# Side-chain edits in a minibinder against a polyhydroxyalkanoic acid system protein

The binder covered a surface of helices, loops and strand residues on a polyhydroxyalkanoic acid system protein from Bdellovibrionota, where nonpolar side chains lay beside lysines and arginines. All structures and binding effects described here were computed, not measured.

Target sequence, possibly a single domain: MPAYSRRVEVPGKSSEELYQVVSSDIDRMLAKSSIGNFKIDRDPVRKEVRVSSSMFSATLLCQNGVLSLDGKLSLLAAPFRSKIDEGIDRWLQRHFQGIKKA

Starting binder, 91 residues: SEEEYRSLKLIIEAIIRIVKGEPKLSEDVRREVVSELERVRRMVEEGEDIEEIRRLIIEAVFFFLDNVPDTPDEDPPIFKILLAFGAHPLQ

Folding the sequences together gives this model.
């Protein structure tokens, strides 16, 4: 499966602040899904959220001033990489001001 | 394989629900995208070529995404599409 990776600097935000936003918003988005089983693994000590299913995995790691997103795209999803980048950019701008792209 | 066809059918059905529920899509575009996806669903049911089915799904989804306004206050529509892809296994 093709890899997808983003690293975003979010100056002035702690790992806990980033984690709270990421963790709660992932719940909201997945709760709207009529789609099957997803495994969500939260590590509030490491400030990490992992979402996985049979077709993808995504890891969001929150560090002081840095949000790291690593995932894998299915063959059906890979052609949409540009749209995925745009979606993540919009999501980040909505939740975090002053973001610099990596 | 039979598992691939079942998964593609479920993905197409999930995408149809997303398209029908998209409030900012014009009715002409909605009808066109749903009609095309219904045609592709029939291709799955008839056991047509999986690579062609994938290509047509990708094209219909691009057309849908290009016709939904990207508003900062709403979830990006691509995220719903990715959830539909990710919930149903493909080989």
């Amino acid at each position: 499966m093709p890899a997808y990776s983003r690293r975003v600097e979010v100056p002035g935000k702690s790992s806990e602040e980033l984690y709270q936003v990421v963790s709660s918003d992932i719940d909201r988005m997945l709760a709207k899904s009529s789609i099957g089983n997803f495994k969500i693994d939260r590590d509030p000590v490491r400030k990490e959220v992992r979402v996985s299913s049979s077709m993808f995995s995504a890891t969001l790691l929150c560090q002081n001033g840095v949000l790291s997103l690593d995932g894998k795209l299915s063959l059906l999803a890979a052609p949409f990489r540009s749209k995925i980048d745009e979606g993540i950019d919009r999501w980040l701008q909505r939740h975090f001001q002053g973001i610099k792209k990596a | 394989s039979e598992e691939e066809y079942r998964s593609l059918k479920l993905i197409i059905e999930a995408i149809i629900r997303i398209v029908k529920g998209e409030p900012k899509l014009s009715e002409d575009v909605r009808r066109e995208v749903v009609s095309e996806l219904e045609r592709v669903r029939r291709m799955v049911e008839e056991g047509e070529d999986i690579e062609e089915i994938r290509r047509l799904i990708i094209e219909a989804v691009f057309f849908f995404l290009d016709n939904v306004p990207d508003t900062p206050d709403e979830d990006p529509p691509i995220f719903k599409i990715l959830l539909a892809f990710g919930a149903h296994p493909l080989q």

Each mutant was made from the best binder so far, the working design, and compared with it.

1. Glu74→Leu + Phe79→Asn. Loop residue Glu74 grazed target Arg94, while Phe79, in helix 4, lay against target Met29, Gly87, Ile88 and Trp91. The mutant was predicted to underperform the working design by far. No reliable bound structure emerged, plausibly because a small amide suited that nonpolar pocket poorly.

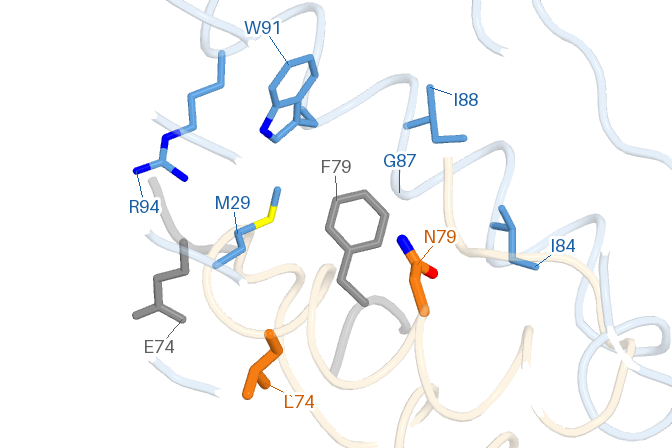
Phe79→Asn + Glu74→Leu, laid onto the earlier pose near target Met29, Ile88, Trp91 and Arg94, with old side chains gray, new ones orange and target residues blue. The close-ups each come from a single predicted structure, whose polar contacts are dashed; a bond that most other predictions lack is treated as absent in the text.

2. Leu65→Val + Phe79→Tyr. Leu65, in helix 3, touched target Phe80 and Lys83, and Phe79 occupied its pocket. Predicted binding was much weaker, again without a dependable pose. The pocket may not have accommodated a hydroxyl, although the shorter valine could also have contributed.

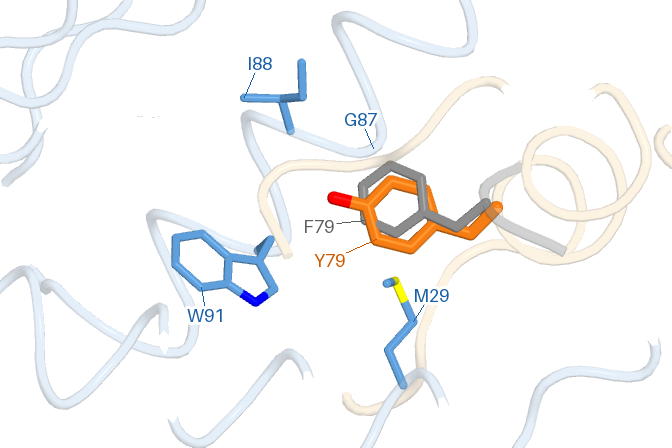
Phe79→Tyr beside target Met29, Gly87, Ile88 and Trp91.

3. Leu65→Glu + Leu83→Ile + Leu90→Asp. These leucines met target Phe80 and Lys83, Leu30 and Phe38, and Leu76, respectively. The computed verdict was destabilizing for binding. Glu65 lost target Phe80, Ile83 exchanged Leu30 for Ile35, and Asp90 left Leu76. Reduced nonpolar coverage was a likely cause.

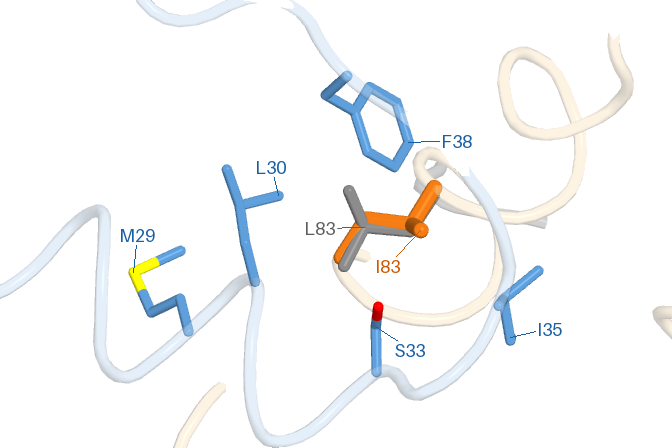
Leu83→Ile near target Leu30, Ile35 and Phe38.

4. Arg54→Glu + Leu90→Asn. Arg54, in helix 3, and Leu90, in the terminal loop, both touched target Leu76. With these edits, the binder roughly matched the working design in prediction and was set aside. Glu54 kept the contact, while Asn90 made no steady one, suggesting that neither the positive charge nor the leucine was essential.

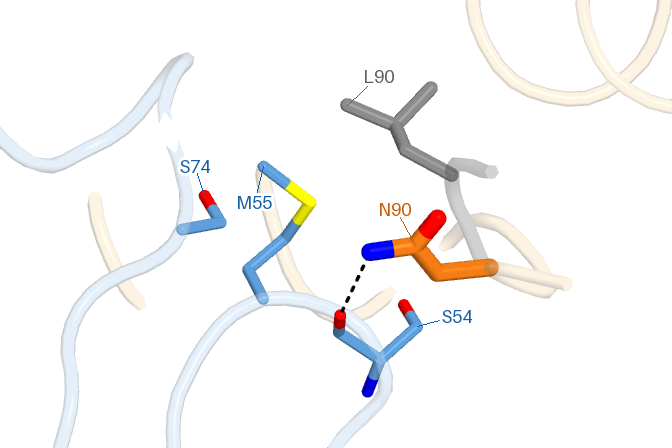
Leu90→Asn near target Ser54, Met55 and Ser74, with the old binder laid onto the new pose.

5. Leu56→Gly + Leu90→Asn. Leu56, in helix 3, had no steady target contact, and Leu90 touched target Leu76. The mutant was expected to bind more strongly and became the working design. Asn90 brushed target Ser54, and binder Ile57 reached target Leu76. Gly56 made no contact but may have let its helix settle differently.

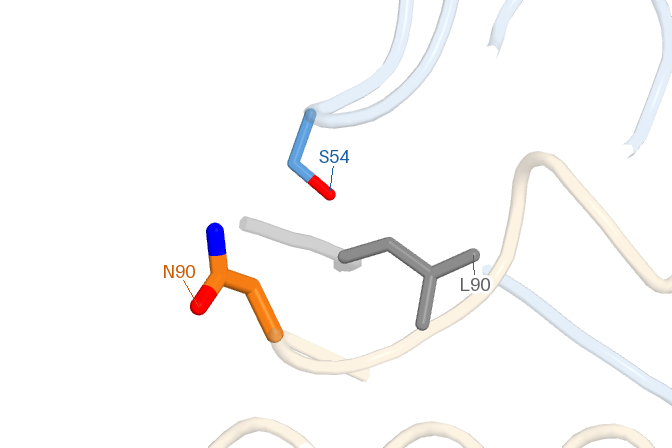
Leu90→Asn near target Ser54, with the old binder laid onto the new pose.

6. Ala14→Arg + Phe62→Val. Ala14, in helix 1, grazed target Ile35, and Phe62, in helix 3, spanned target Pro79, Phe80 and Lys83. The pair was predicted to destabilize binding. Arg14 leaned on target Ile35, but Val62 retained only Phe80, probably lacking the ring's reach.

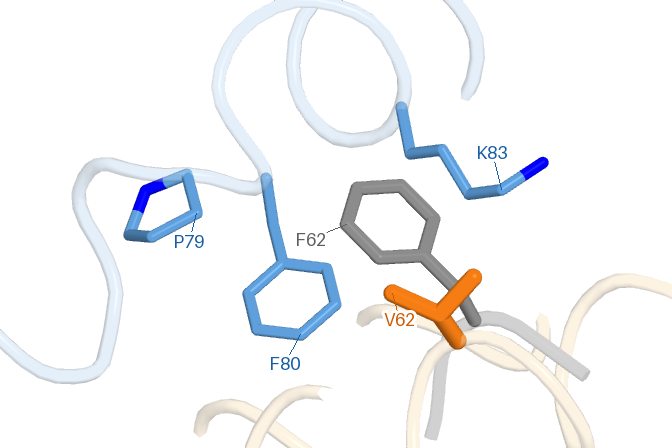
Phe62→Val beside target Pro79, Phe80 and Lys83.

7. Pro72→Tyr + Pro89→Gly. Both loop prolines made glancing contacts, the first with target Arg94 and the second with Ser54 and Met55. In the model, this mutant outperformed the working design and replaced it. Tyr72 lay against target Arg90, a favorable pairing of ring and cation that may explain the gain. Gly89 added no contact but could have relaxed its loop.

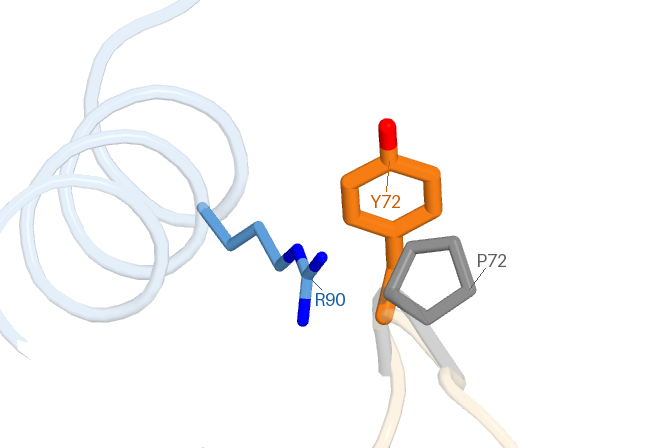
Pro72→Tyr beside target Arg90.

8. Ile58→Val + Phe63→Tyr + Glu74→Gly. In helix 3, Ile58 touched target Leu76, Pro79 and Phe80, and Phe63 had no steady partner. Glu74 grazed target Arg94. Predicted binding was about as strong, so the edits were not kept. Val58 lost target Leu76, perhaps offset by a backbone hydrogen bond from Gly74 to target Arg94.

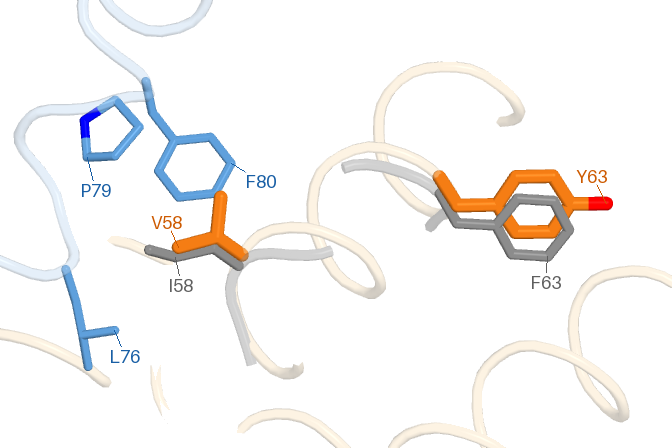
Ile58→Val + Phe63→Tyr, with target Leu76, Pro79 and Phe80.

9. Asp73→Ile + Phe79→Met + Ala87→Arg. Loop residue Asp73 skimmed target Arg94, Phe79 filled its pocket, and Ala87, in helix 4, met target Ile35 and Phe38. The computed effect was strongly destabilizing. Ile73 rested on target Arg94, but Met79 only grazed Met29, and Arg87 lost Phe38. The vacated pocket probably mattered, as may the lost salt bridge between binder Asp75 and target Arg28.

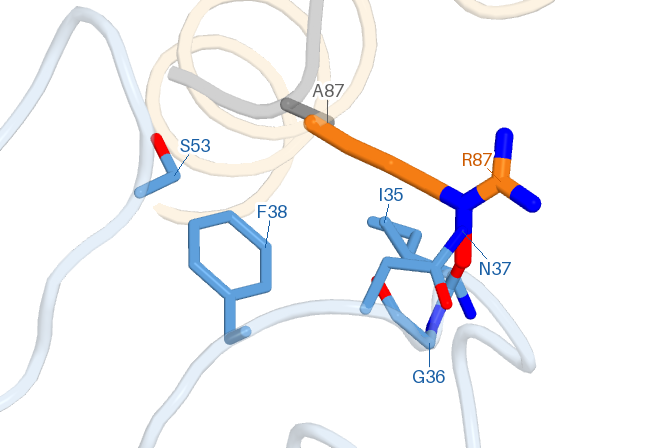
Ala87→Arg near target Ile35, Phe38 and Ser53.

10. Lys24→Gly + Ile58→Val + Glu74→Gly. Loop residue Lys24 had no steady target contact, Ile58 met target Leu76, Pro79 and Phe80, and Glu74 grazed Arg94. The mutant was predicted to outperform the working design and took its place. Val58 lost target Leu76, but backbone hydrogen bonds formed from Tyr72 to target Arg90 and from Gly86 to target Met55, and Asp75 regained a salt bridge to target Lys32. Comparison with mutant 8 suggested an indirect benefit from Gly24, which its contacts did not explain.

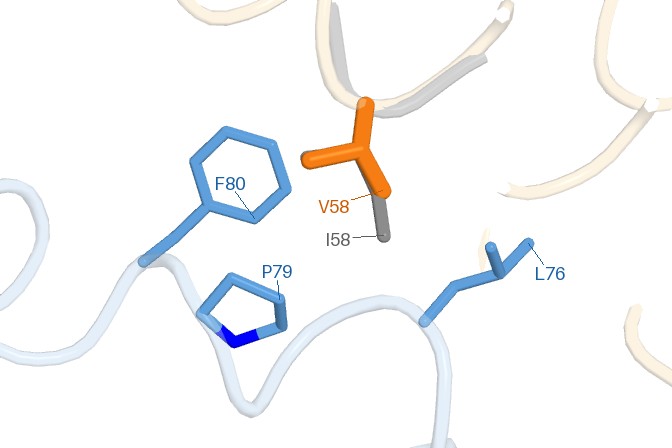
Ile58→Val beside target Leu76, Pro79 and Phe80.

11. Phe62→Leu + Leu82→Gln + Phe85→Ile. Phe62 covered target Pro79, Phe80 and Lys83. In helix 4, Leu82 touched target Ile84, and Phe85 touched Leu76, Ala77 and Phe80. Binding was expected to be much weaker. Leu62 lost target Pro79, while Gln82 and Ile85 kept the same neighbors. Removing two rings and placing an amide against isoleucine probably loosened the fit.

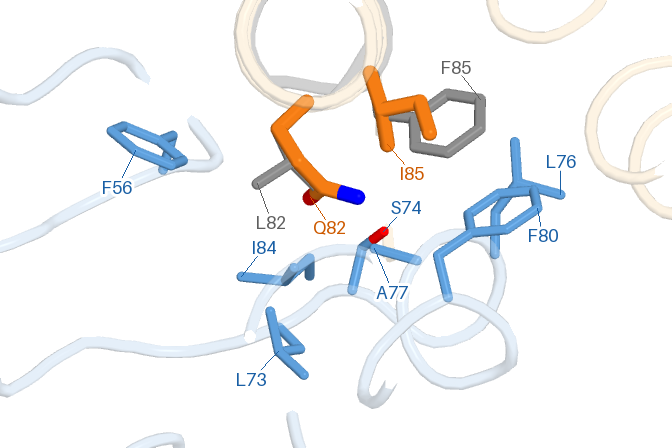
Phe85→Ile + Leu82→Gln near target Leu76, Ala77, Phe80 and Ile84.

12. Glu36→Arg + Phe63→Tyr. Neither Glu36, in helix 2, nor Phe63 steadily touched the target. The prediction was roughly neutral, and the working design stood. Both replacements stayed clear of the target, which probably explained why even a charge reversal mattered little.

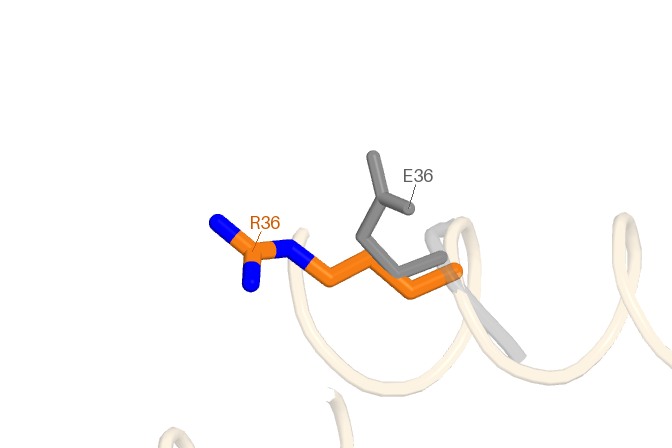
Glu36→Arg, with no target residue close enough to draw.

13. Pro76→Arg + Phe79→Leu. Pro76, in the loop before helix 4, touched target Gly87, next to the pocket holding Phe79. With both edits, the modelled binder fell far short of the working design. Arg76 additionally met target Arg90, bringing like charges together, and Leu79 kept only target Met29. Nonpolar character alone apparently could not replace the ring.

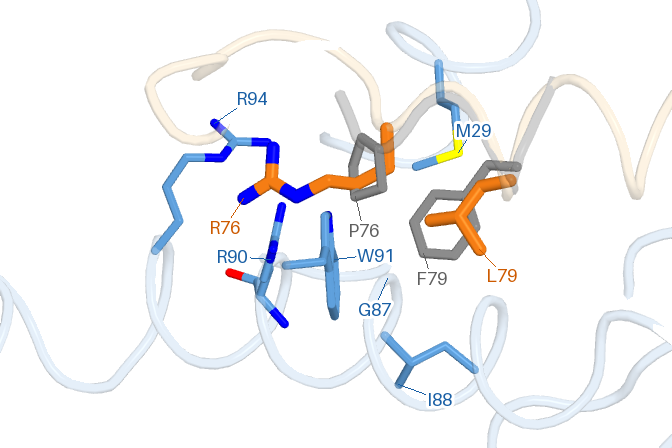
Phe79→Leu + Pro76→Arg near target Met29, Gly87, Arg90 and Trp91.

14. Val40→Ile + Phe63→Tyr. Val40, in helix 2, lacked a steady target contact, as did Phe63. The mutant was expected to bind about as strongly and was not adopted. Neither new residue engaged the target, consistent with conservative edits outside the interface.

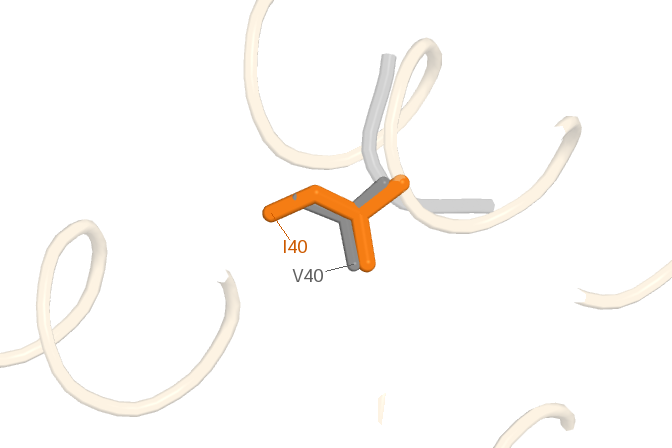
Val40→Ile, with no target residue close enough to draw.

15. Ala84→Leu + Gly86→Ala. In helix 4, Ala84 brushed target Ile35, and the Gly86 backbone hydrogen-bonded to target Ser53 and Met55. The edits were computed to be destabilizing for binding. Leu84 pressed on target Ile35 and Ala86 on Phe38 and Phe56, but both hydrogen bonds vanished. Added bulk probably held the backbone away.

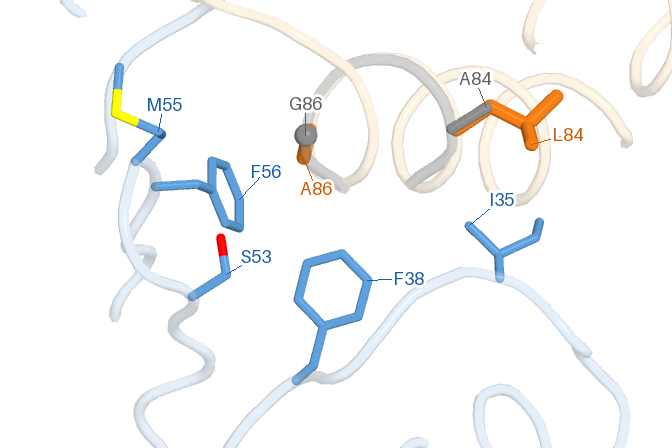
Gly86→Ala + Ala84→Leu near target Ile35, Phe38, Ser53, Met55 and Phe56.

16. Leu65→Phe + Leu83→Ala + Phe85→Glu. Leu65 touched target Phe80 and Lys83; Leu83 touched Leu30, Ile35 and Phe38; and Phe85 touched Leu76, Ala77 and Phe80. The mutant was predicted to underperform the working design severely and had no credible pose. A cavity at position 83 and a charge among nonpolar residues at 85 were plausible causes.

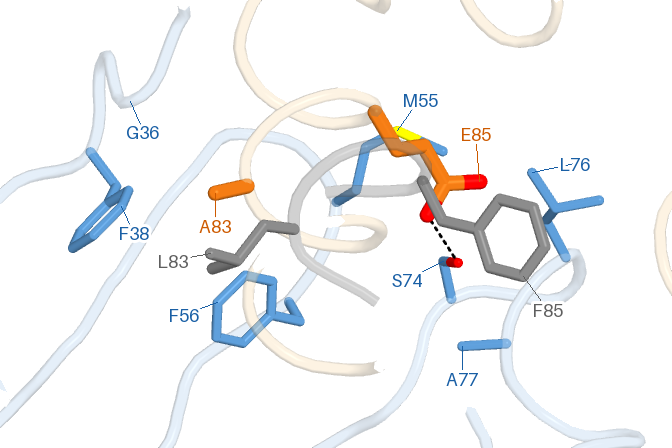
Phe85→Glu + Leu83→Ala near target Phe38, Leu76 and Ala77.

17. Lys80→Arg + Leu83→Asn. In helix 4, Lys80 rested on target Ile35, and Leu83 sat among target Leu30, Ile35 and Phe38. Predicted binding weakened greatly. Arg80 only grazed target Ser33. Asn83 hydrogen-bonded to that serine's backbone but lost target Leu30 and Ile35, apparently a poor exchange for nonpolar burial.

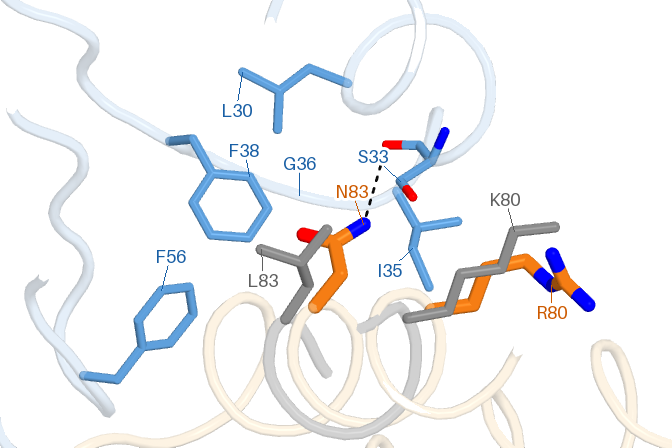
Leu83→Asn + Lys80→Arg near target Leu30, Ser33, Ile35 and Phe38.

18. Phe62→Met + His88→Met. Phe62 spanned target Pro79, Phe80 and Lys83, and His88, in helix 4, hydrogen-bonded to the backbone of target Ile35. The computed verdict was strongly destabilizing. Met62 missed target Pro79, as valine and leucine had, and Met88 could not supply histidine's hydrogen bond. The bond between Gly86 and target Met55 also disappeared, so several losses probably combined.

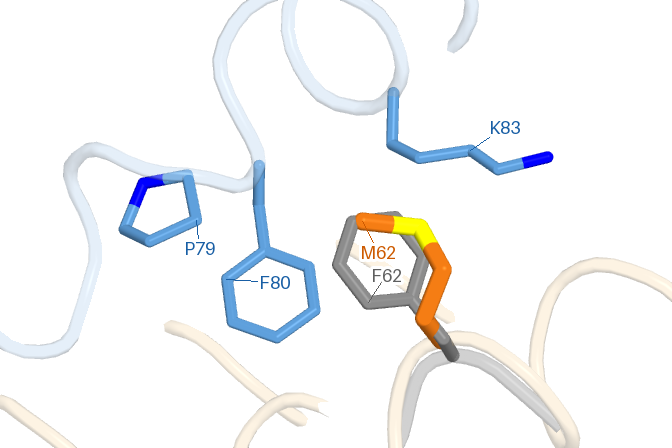
Phe62→Met beside target Pro79, Phe80 and Lys83.

The best design was mutant 10, predicted to bind far better than the start and modelled with a confident interface. It carried Lys24→Gly + Leu56→Gly + Ile58→Val + Pro72→Tyr + Glu74→Gly + Pro89→Gly + Leu90→Asn.

Final sequence: SEEEYRSLKLIIEAIIRIVKGEPGLSEDVRREVVSELERVRRMVEEGEDIEEIRRGIVEAVFFFLDNVPDTYDGDPPIFKILLAFGAHGNQ

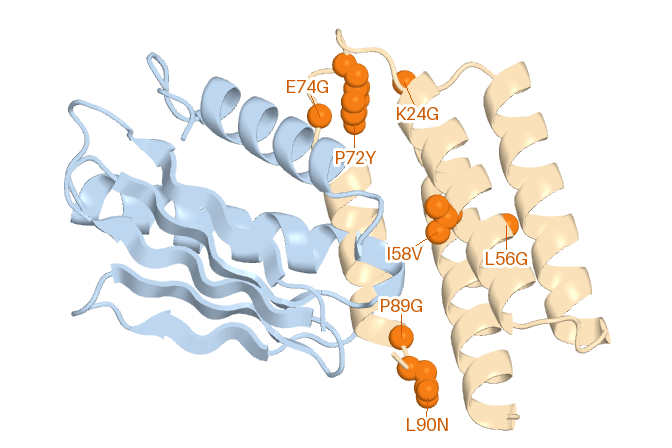
The final complex, with the target pale blue, the binder pale orange and side chains differing from the start as orange spheres.

Because edits came in groups, individual preferences remained inferences. The predictions favored a nonpolar core on binder helices 3 and 4: Phe79 against target Met29, Gly87, Ile88 and Trp91; Leu83 against target Leu30, Ile35 and Phe38; and Phe62, Leu65, Leu82 and Phe85 over the target patch from Leu76 to Ile84. Around that core, they favored acidic Asp66 and Asp75 facing the target's basic residues, Tyr72 beside target Arg90, and Gly86 and His88 for hydrogen bonding. Positions 54, 58, 63 and 90 appeared tolerant. The predictions argued against replacing the core phenylalanines, even with tyrosine at 79, against shrinking the core leucines or making them polar, and against adding bulk around Gly86.